# Mutating a minibinder against a bacterial anti-sigma factor antagonist

Here is our target, a bacterial anti-sigma factor antagonist: MADLSIQVRNAGPVAVVQPQGFINAHTVRQFESALEDLVGRGQFTILINCKDLSYISSAGLGAIMGLIETVRENGGDILLCSLQENVHAIFETLGFTQLYRVFPGEEQALGAVAG

And here is our starting design, a 77-residue minibinder: MLSNEEIVELKKKIVEHLKKPIDSVYIAKDYVDMLLFSGKVSEEEEEFLKSIALGLIKKQNILRYYEREVEREIRRR

Predicted structure:
Amino acid sequence: MADLSIQVRNAGPVAVVQPQGFINAHTVRQFESALEDLVGRGQFTILINCKDLSYISSAGLGAIMGLIETVRENGGDILLCSLQENVHAIFETLGFTQLYRVFPGEEQALGAVAG
Amino acid sequence: MLSNEEIVELKKKIVEHLKKPIDSVYIAKDYVDMLLFSGKVSEEEEEFLKSIALGLIKKQNILRYYEREVEREIRRR
């Protein structure tokens, strides 16, 4: 049985969402809620740190896509970092690496927002 | 004229009847992903499955948008 836990923290003006485990049909609503809560509170610069993310379904990718327009209309962005090889392959196959800024690690992503 | 309580109860029923089809879409997408990333289907099947995965993202997001909107209205007071 696959589990998901999600840490949310701030790194300066950036809201960092760090999922741990699996995003699939049984857990995707937790992921959706974490992102939607940030957007609903007006936090429009969001970094998803995927270091501990073992798997993400196309529904999880859909959750990100469902918010990106609102985020960018409000001057923000959703960035990604630390994708494990299998997760990166899912993003790439479905064309998400062309739509979102992806970084090797959190430091690089935070540096790009600051700069 | 419906009471505020009656309106809230009907809104809860709207959410209830959106939740199951949304969850079914998530399950269907898990099976699509399972086949697409198995490494065990033809390239033609991969292209078909990719098109299904991408096509269903739009439907997921439309349904989730309205589910969230009604949930917000239930909690508004």
């Amino acid at each position: 049985m696959a589990d998901l836990s999600i840490q949310v923290r701030n790194a300066g003006p950036v809201a960092v969402v760090q999922p741990q485990g699996f995003i699939n049909a049984h857990t995707v609503r937790q992921f959706e809620s974490a992102l939607e809560d940030l957007v609903g509170r007006g936090q429009f610069t969001i970094l998803i740190n995927c270091k501990d993310l073992s798997y993400i379904s196309s529904a999880g990718l859909g959750a990100i896509m469902g918010l990106i327009e609102t985020v960018r209309e409000n001057g923000g962005d959703i960035l990604l970092c630390s994708l494990q090889e299998n997760v990166h392959a899912i993003f790439e196959t479905l064309g998400f690496t062309q739509l979102y800024r992806v970084f090797p690690g959190e430091e690089q992503a935070l540096g790009a927002v600051a700069g | 004229m419906l009471s505020n309580e009656e309106i809230v109860e009907l809104k809860k029923k709207i959410v209830e009847h959106l939740k199951k089809p949304i969850d079914s879409v998530y399950i269907a997408k898990d099976y699509v992903d399972m086949l697409l990333f198995s490494g065990k289907v033809s390239e033609e099947e991969e292209e078909f499955l990719k098109s299904i995965a991408l096509g269903l993202i739009k439907k997921q997001n439309i349904l989730r948008y309205y589910e969230r909107e009604v949930e917000r209205e239930i909690r508004r007071r």

The binder lays two helices across a mostly helical site. At one end, the target presents a charged patch of R29, E32 and E36. The middle is built from small residues, A25, S58, A59, G62 and G66, which leave the target's backbone accessible. Further along lies a largely nonpolar patch of I90, T93 and L94.

Every structure and binding outcome we will look at is computed, and none is measured. Each trial mutates the best design so far, the parent, and is compared with it.

## Trial 1: N61Y and R64Y

We begin on the binder's second helix, where N61 rests on target G66 and R64 forms salt bridges with target E32 and E36. With tyrosine at both positions, the design is predicted to bind far worse, and no reliable pose emerges. Lost charge pairing or crowding by the rings could be responsible. We keep the parent.

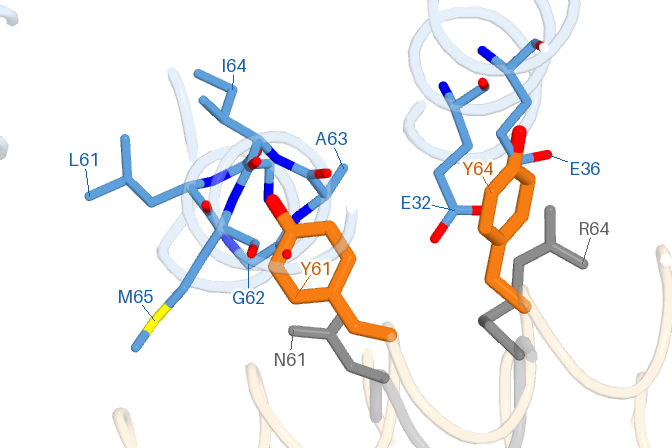
N61Y and R64Y overlaid on the parent's pose near target E32, E36 and G60 through M65, with old side chains gray, new ones orange and target residues blue. Each close-up shows one of several predicted models, with close polar atoms joined by dashes; the text goes by what most predictions agree on, which may be fewer bonds.

## Trial 2: L54F

L54, on the same helix, leans against target L94. With phenylalanine there, the design is predicted to bind about as well. The ring keeps that contact, and binder Q60 picks up a hydrogen bond to target E32. The extra bulk seems tolerated but unrewarded, so leucine stays.

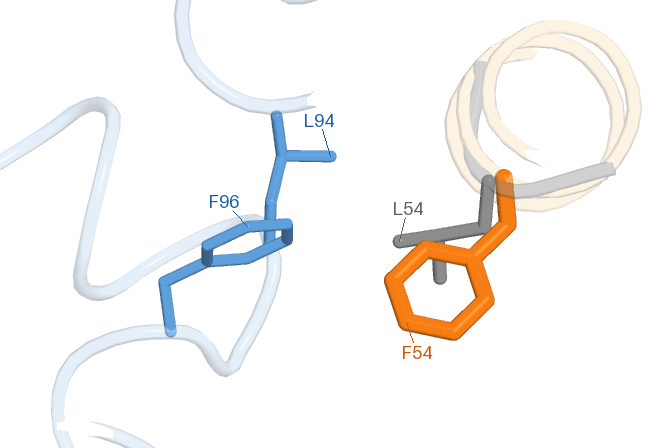
L54F beside target L94 and F96.

## Trial 3: I22A and I57M

I22, on the first helix, only grazes target R29, while I57, on the second, packs against target G62, M65 and F96. The double mutant outperforms the parent in silico, and we carry both mutations forward.

A22 remains peripheral, while M57 keeps the old contacts and adds target L61. Elsewhere, binder L36 reaches target T93, Q60 hydrogen-bonds to target E32, and Y26 trades packing on target A59 for E32. Flexible, unbranched methionine may fit this surface more closely, though we cannot separate its effect from that of I22A.

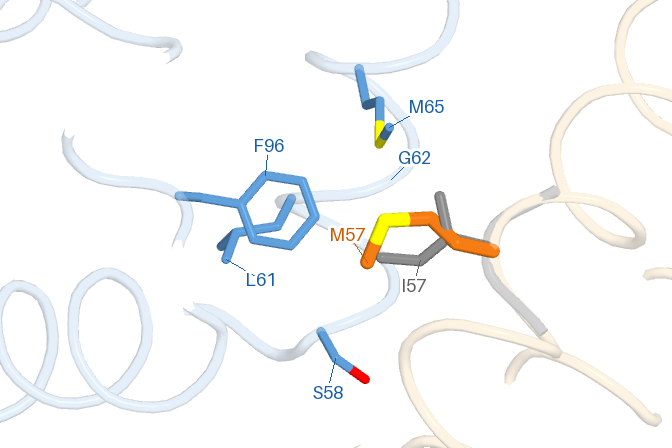
I57M among target S58, L61, G62, M65 and F96.

## Trial 4: K19R and E46R

K19, on the first helix, packs against target R29 and hydrogen-bonds to it through the backbone. E46, on the second, just brushes target T93. Two arginines leave predicted binding essentially unchanged, and neither is kept.

R19 preserves both interactions but brings its positive charge near R29. R46 gains a hydrogen bond to T93, while binder L36 loses touch with that residue. The gains and costs may cancel.

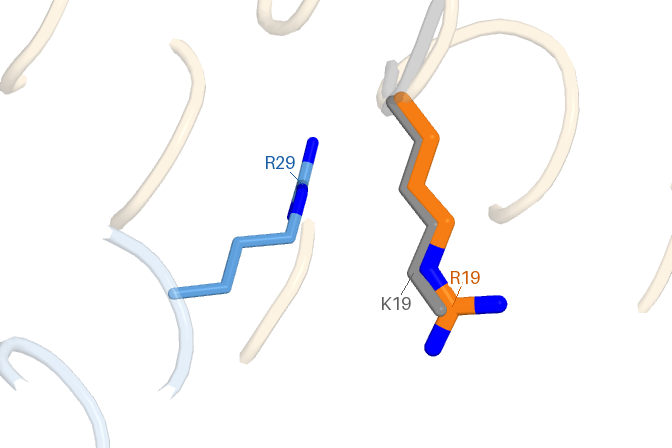
K19R next to target R29.

## Trial 5: K50I and E67H

Both positions are on the second helix: K50 lies against target T93, and E67 forms a salt bridge with target R29. This pair underperforms badly in silico, with no dependable pose, and is dropped. Histidine cannot supply the negative charge that R29 pairs with, which is a plausible cause, but K50I may contribute too.

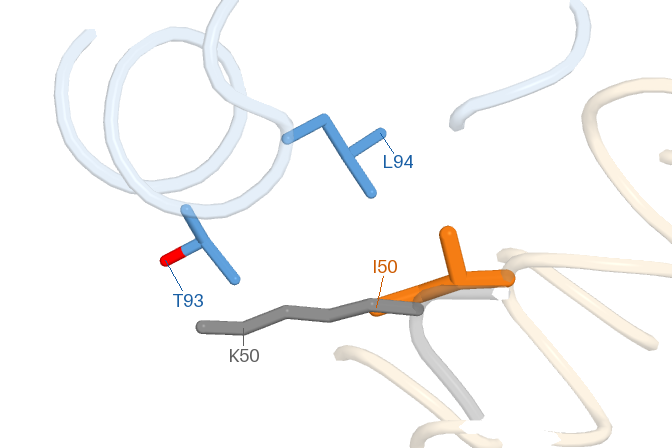
K50I overlaid on the parent's pose, near target T93 and L94.

## Trial 6: R64I

Now R64 changes alone. Although close to the like-charged target R29, it bridges target E32 and E36 and hydrogen-bonds to S33. The isoleucine variant is predicted to bind much worse, and its placement is uncertain. A short hydrocarbon can replace none of those polar bonds, so this acidic patch probably needs a long, positive partner. Arginine stays.

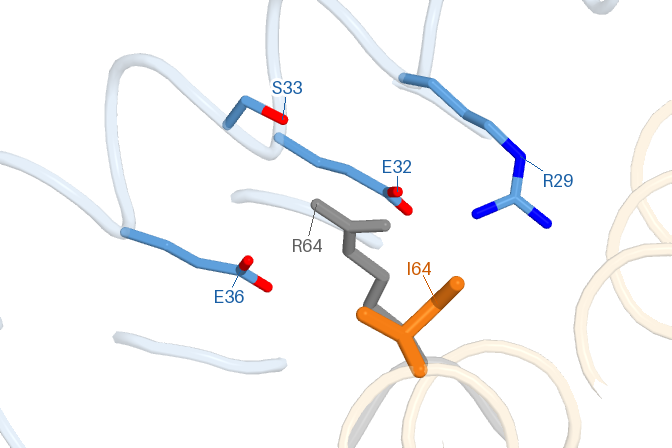
R64I with target R29, E32, S33 and E36.

## Trial 7: M1G

M1 sits in a loop at the binder's N-terminus and has no lasting contact with the target. With glycine there, the design falls far below the parent in silico, loses its well-defined pose and is discarded. The contacts do not explain this. If so remote a mutation can upset the prediction, we should hold our explanations for other lost poses loosely.

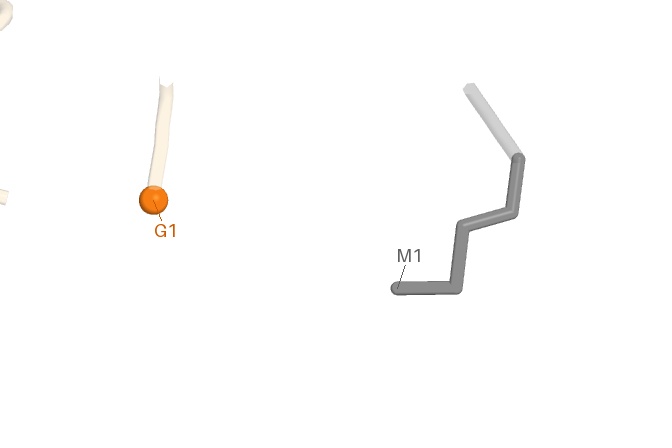
M1G overlaid on the parent's pose, with no target residue near enough to show.

## Trial 8: K19R and D30E

K19R returns at the contact with target R29, this time with a mutation further along the first helix. There, D30 touches target N24 and A25 and hydrogen-bonds to the A25 backbone.

The pair is predicted to bind far worse, without a trustworthy pose, so the parent stands. Since K19R was tolerated alongside E46R, suspicion falls on D30E. Glutamate keeps the charge, but its extra methylene may carry the carboxylate past its backbone partner.

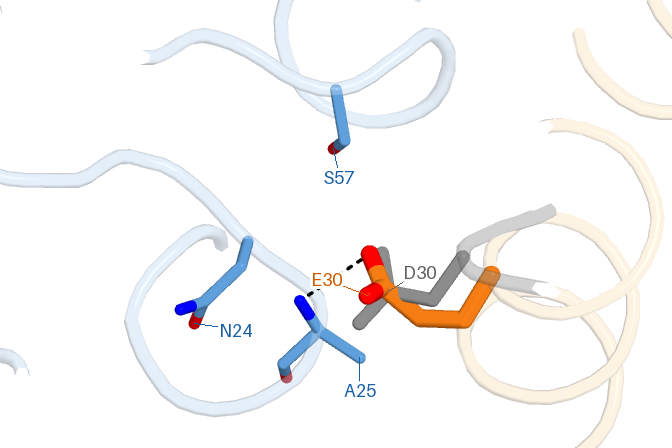
D30E near target N24, A25 and S57.

## Trial 9: D33S and R68E

D33, on the first helix, hydrogen-bonds to both the side chain and backbone of target S58. R68, on the second, forms salt bridges with target E36 and D37. In silico, the variant underperforms severely and finds no convincing pose, so we set it aside. Serine may be too short to hold S58, and glutamate would face two acids. Either could account for the loss.

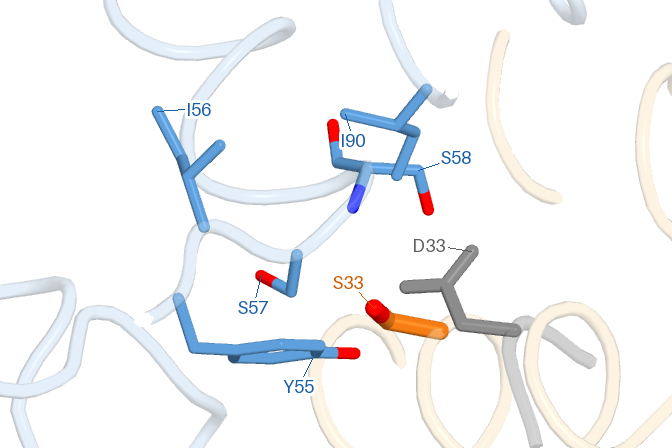
D33S overlaid on the parent's pose, near target Y55, I56, S57, S58 and I90.

## Trial 10: E67R

We return to binder E67 and its salt bridge with target R29, now reversing the charge. The result is predicted to bind worse. R67 places one positive group beside another, and binder Y26 and L36 lose their packing on target R29 and T93, respectively. Together with the histidine variant, this suggests that position 67 benefits from an acid, and we retain it.

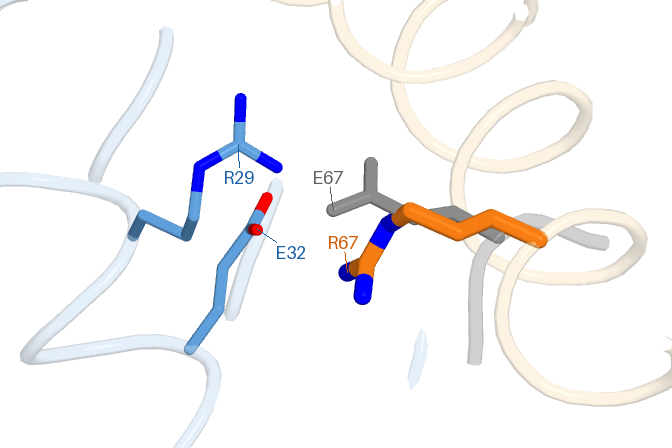
E67R with target R29 and E32.

## Trial 11: I27E

I27, on the first helix, makes only glancing contact with target A25. The glutamate variant comes out level with the parent in silico. E27 is just as marginal, and binder L36 slips off target T93. This edge position apparently accepts quite different chemistry, but with nothing gained, isoleucine remains.

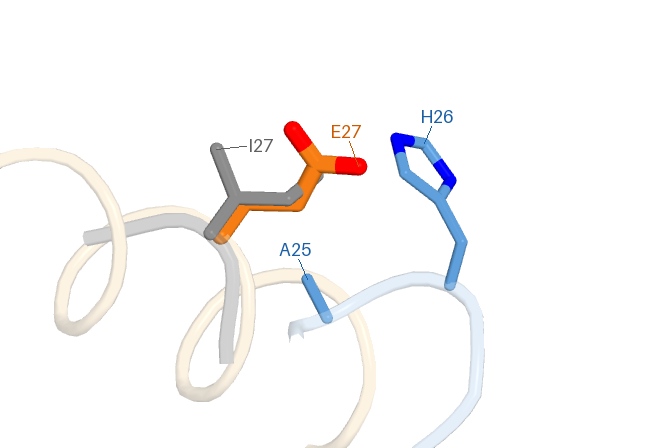
I27E near target A25 and H26.

## Trial 12: R68N

Here we isolate binder R68, the partner of target E36 and D37. Asparagine gives a design that is predicted to bind much worse and has no reliable pose. It is polar, but shorter and neutral, so the likely lesson is that these acids call for both reach and positive charge. We keep arginine.

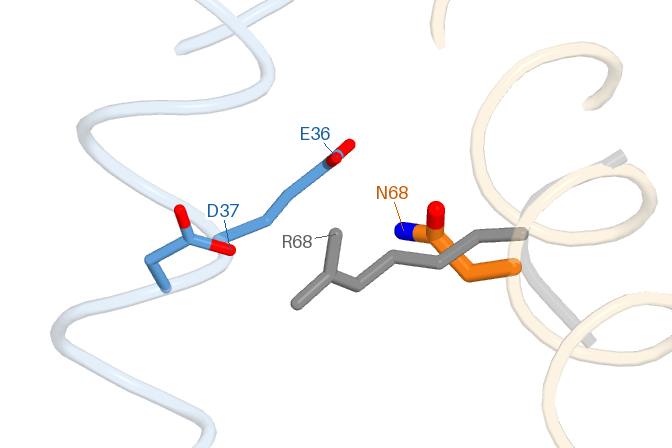
R68N overlaid on the parent's pose, near target E36 and D37.

## Trial 13: A53G and N61H

On the second helix, A53 lightly touches target S58 and L94, and N61 sits against target G66. This combination underperforms by a wide margin in silico, cannot be placed with confidence and is not kept. Glycine may loosen the helix, or a ring at 61 may crowd the target. Crowding would fit the earlier tyrosine too, but neither ring is tested alone.

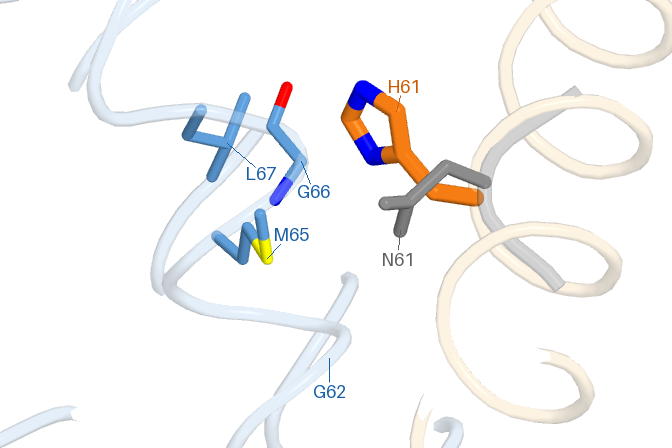
N61H overlaid on the parent's pose, near target G62, M65, G66 and L67.

## Trial 14: F37Y

F37, on the first helix, packs against target A89, I90 and T93. Tyrosine adds just a hydroxyl, and the design is predicted to bind far worse. The ring still meets I90 and T93 but loses A89. Perhaps this largely nonpolar spot has no room or partner for the hydroxyl, although that modest change in contacts hardly explains so large a drop. Phenylalanine stays.

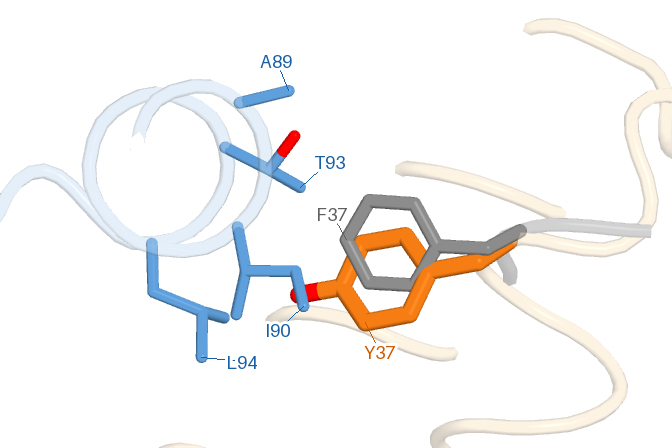
F37Y against target A89, I90, T93 and L94.

## Trial 15: Y26Q and M57K

Y26, on the first helix, spreads over target A25, V28, R29 and E32, and hydrogen-bonds to E32. M57, on the second, covers target L61, G62, M65 and F96. The variant heavily underperforms in silico, leaving no credible pose, and we drop it. Glutamine gives up a broad aromatic face, and lysine brings charge to a greasy surface, so both are plausible causes.

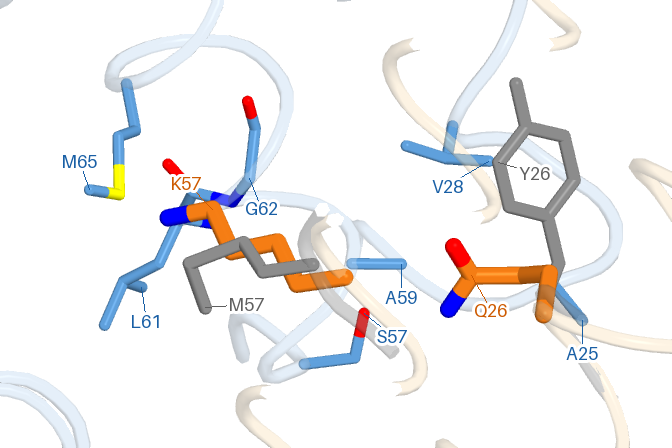
Y26Q and M57K overlaid on the parent's pose, near target A25, V28, S57, A59, L61, G62 and M65.

## Trial 16: F37L and R68F

We revisit binder F37, on target A89, I90 and T93, along with R68, paired with target E36 and D37. This design is predicted to bind much worse, and its pose is unresolved. Losing R68's charge could be enough, judging from R68N, so we learn little about leucine at 37. The parent stands.

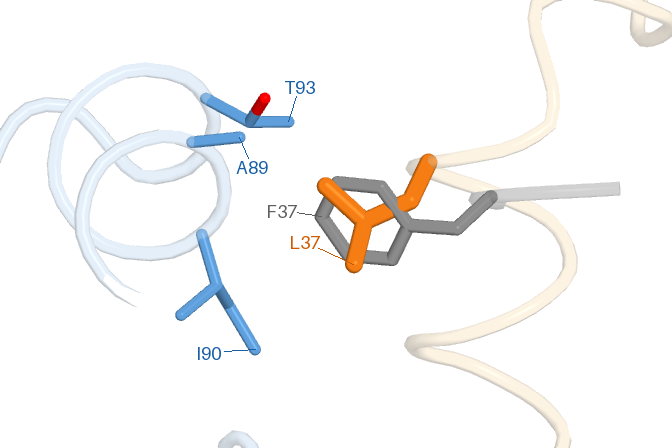
F37L overlaid on the parent's pose, near target A89, I90 and T93.

## Trial 17: K19Q and L54V

Binder K19 lies along target R29, with a backbone hydrogen bond to it, and binder L54 touches target L94. In silico, the pair greatly underperforms, with no secure pose, and is left behind. Valine is shorter and less suited to helices than leucine or the tolerated phenylalanine, so it may fall short of L94. Glutamine could keep the backbone bond, but we cannot rule out a cost from K19Q.

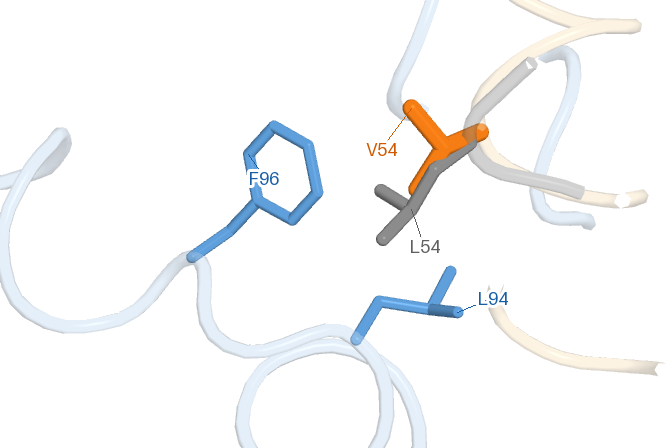
L54V near target L94 and F96.

## Trial 18: K29L

The binder's K29, on the first helix, packs against target S58 and A59 and hydrogen-bonds to the S58 backbone. With leucine in its place, the design is predicted to bind far better, and it becomes the parent.

L29 keeps both packing contacts and gives up the hydrogen bond. Lysine probably pays more to shed water in this close interface than that bond returns. Leucine covers the same small residues without burying a charge, and it suits a helix well.

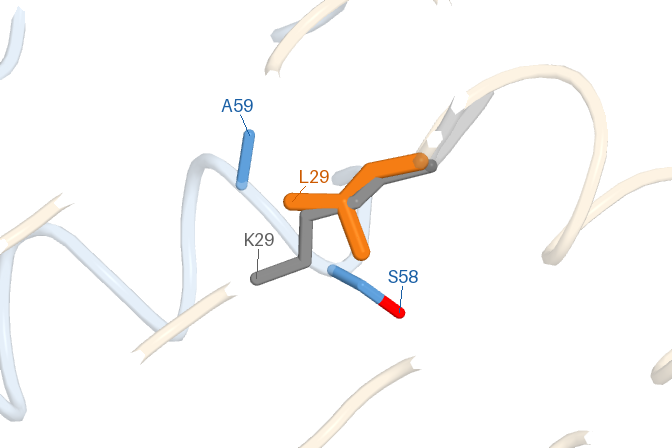
K29L against target S58 and A59.

## The resulting design

The best design overall carries I22A, K29L and I57M. It has a confidently modelled interface and is predicted to bind far better than the starting design.

Here is its sequence: MLSNEEIVELKKKIVEHLKKPADSVYIALDYVDMLLFSGKVSEEEEEFLKSIALGLMKKQNILRYYEREVEREIRRR

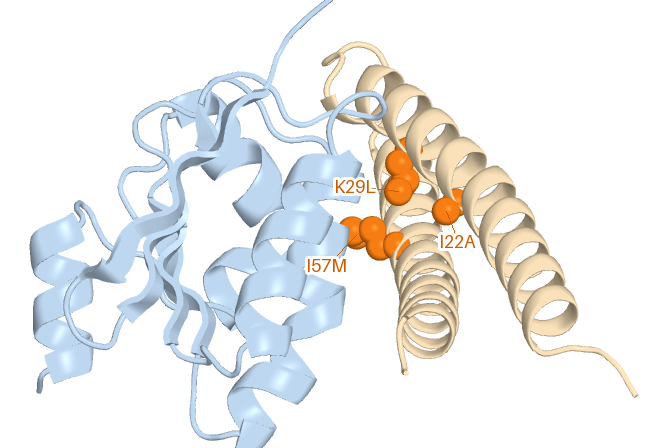
The whole final complex, with the target pale blue, the binder pale orange and the side chains that differ from the start as orange spheres.

## What this target wants

In the middle of the site, the predictions favor nonpolar side chains. The clearest case is leucine at binder position 29, over target S58 and A59. Methionine at 57 fits against target L61 and G62, though its gain comes paired with I22A. Toward the nonpolar patch, they favor phenylalanine at 37, on target I90 and T93, and accept leucine or phenylalanine at 54.

At the charged end, they favor complementary charges: arginines at binder 64 and 68 for the acidic patch around target E32 and E36, and glutamate at 67 for target R29, which binder D23 also pairs with.

The modelled interface also rests on binder Y26, lying across target A25 to E32, the short acids D30 and D33, bonded to the backbone of target A25 and S58, and the compact N61, on target G66. These change only in double mutants, so their individual importance is less certain.

The predictions argue against stripping the charge from 64 or 68, facing target R29 with arginine at 67, or adding a hydroxyl at 37. And they suggest that a hydrogen bond alone is no reason to keep a charged residue where a nonpolar one can pack.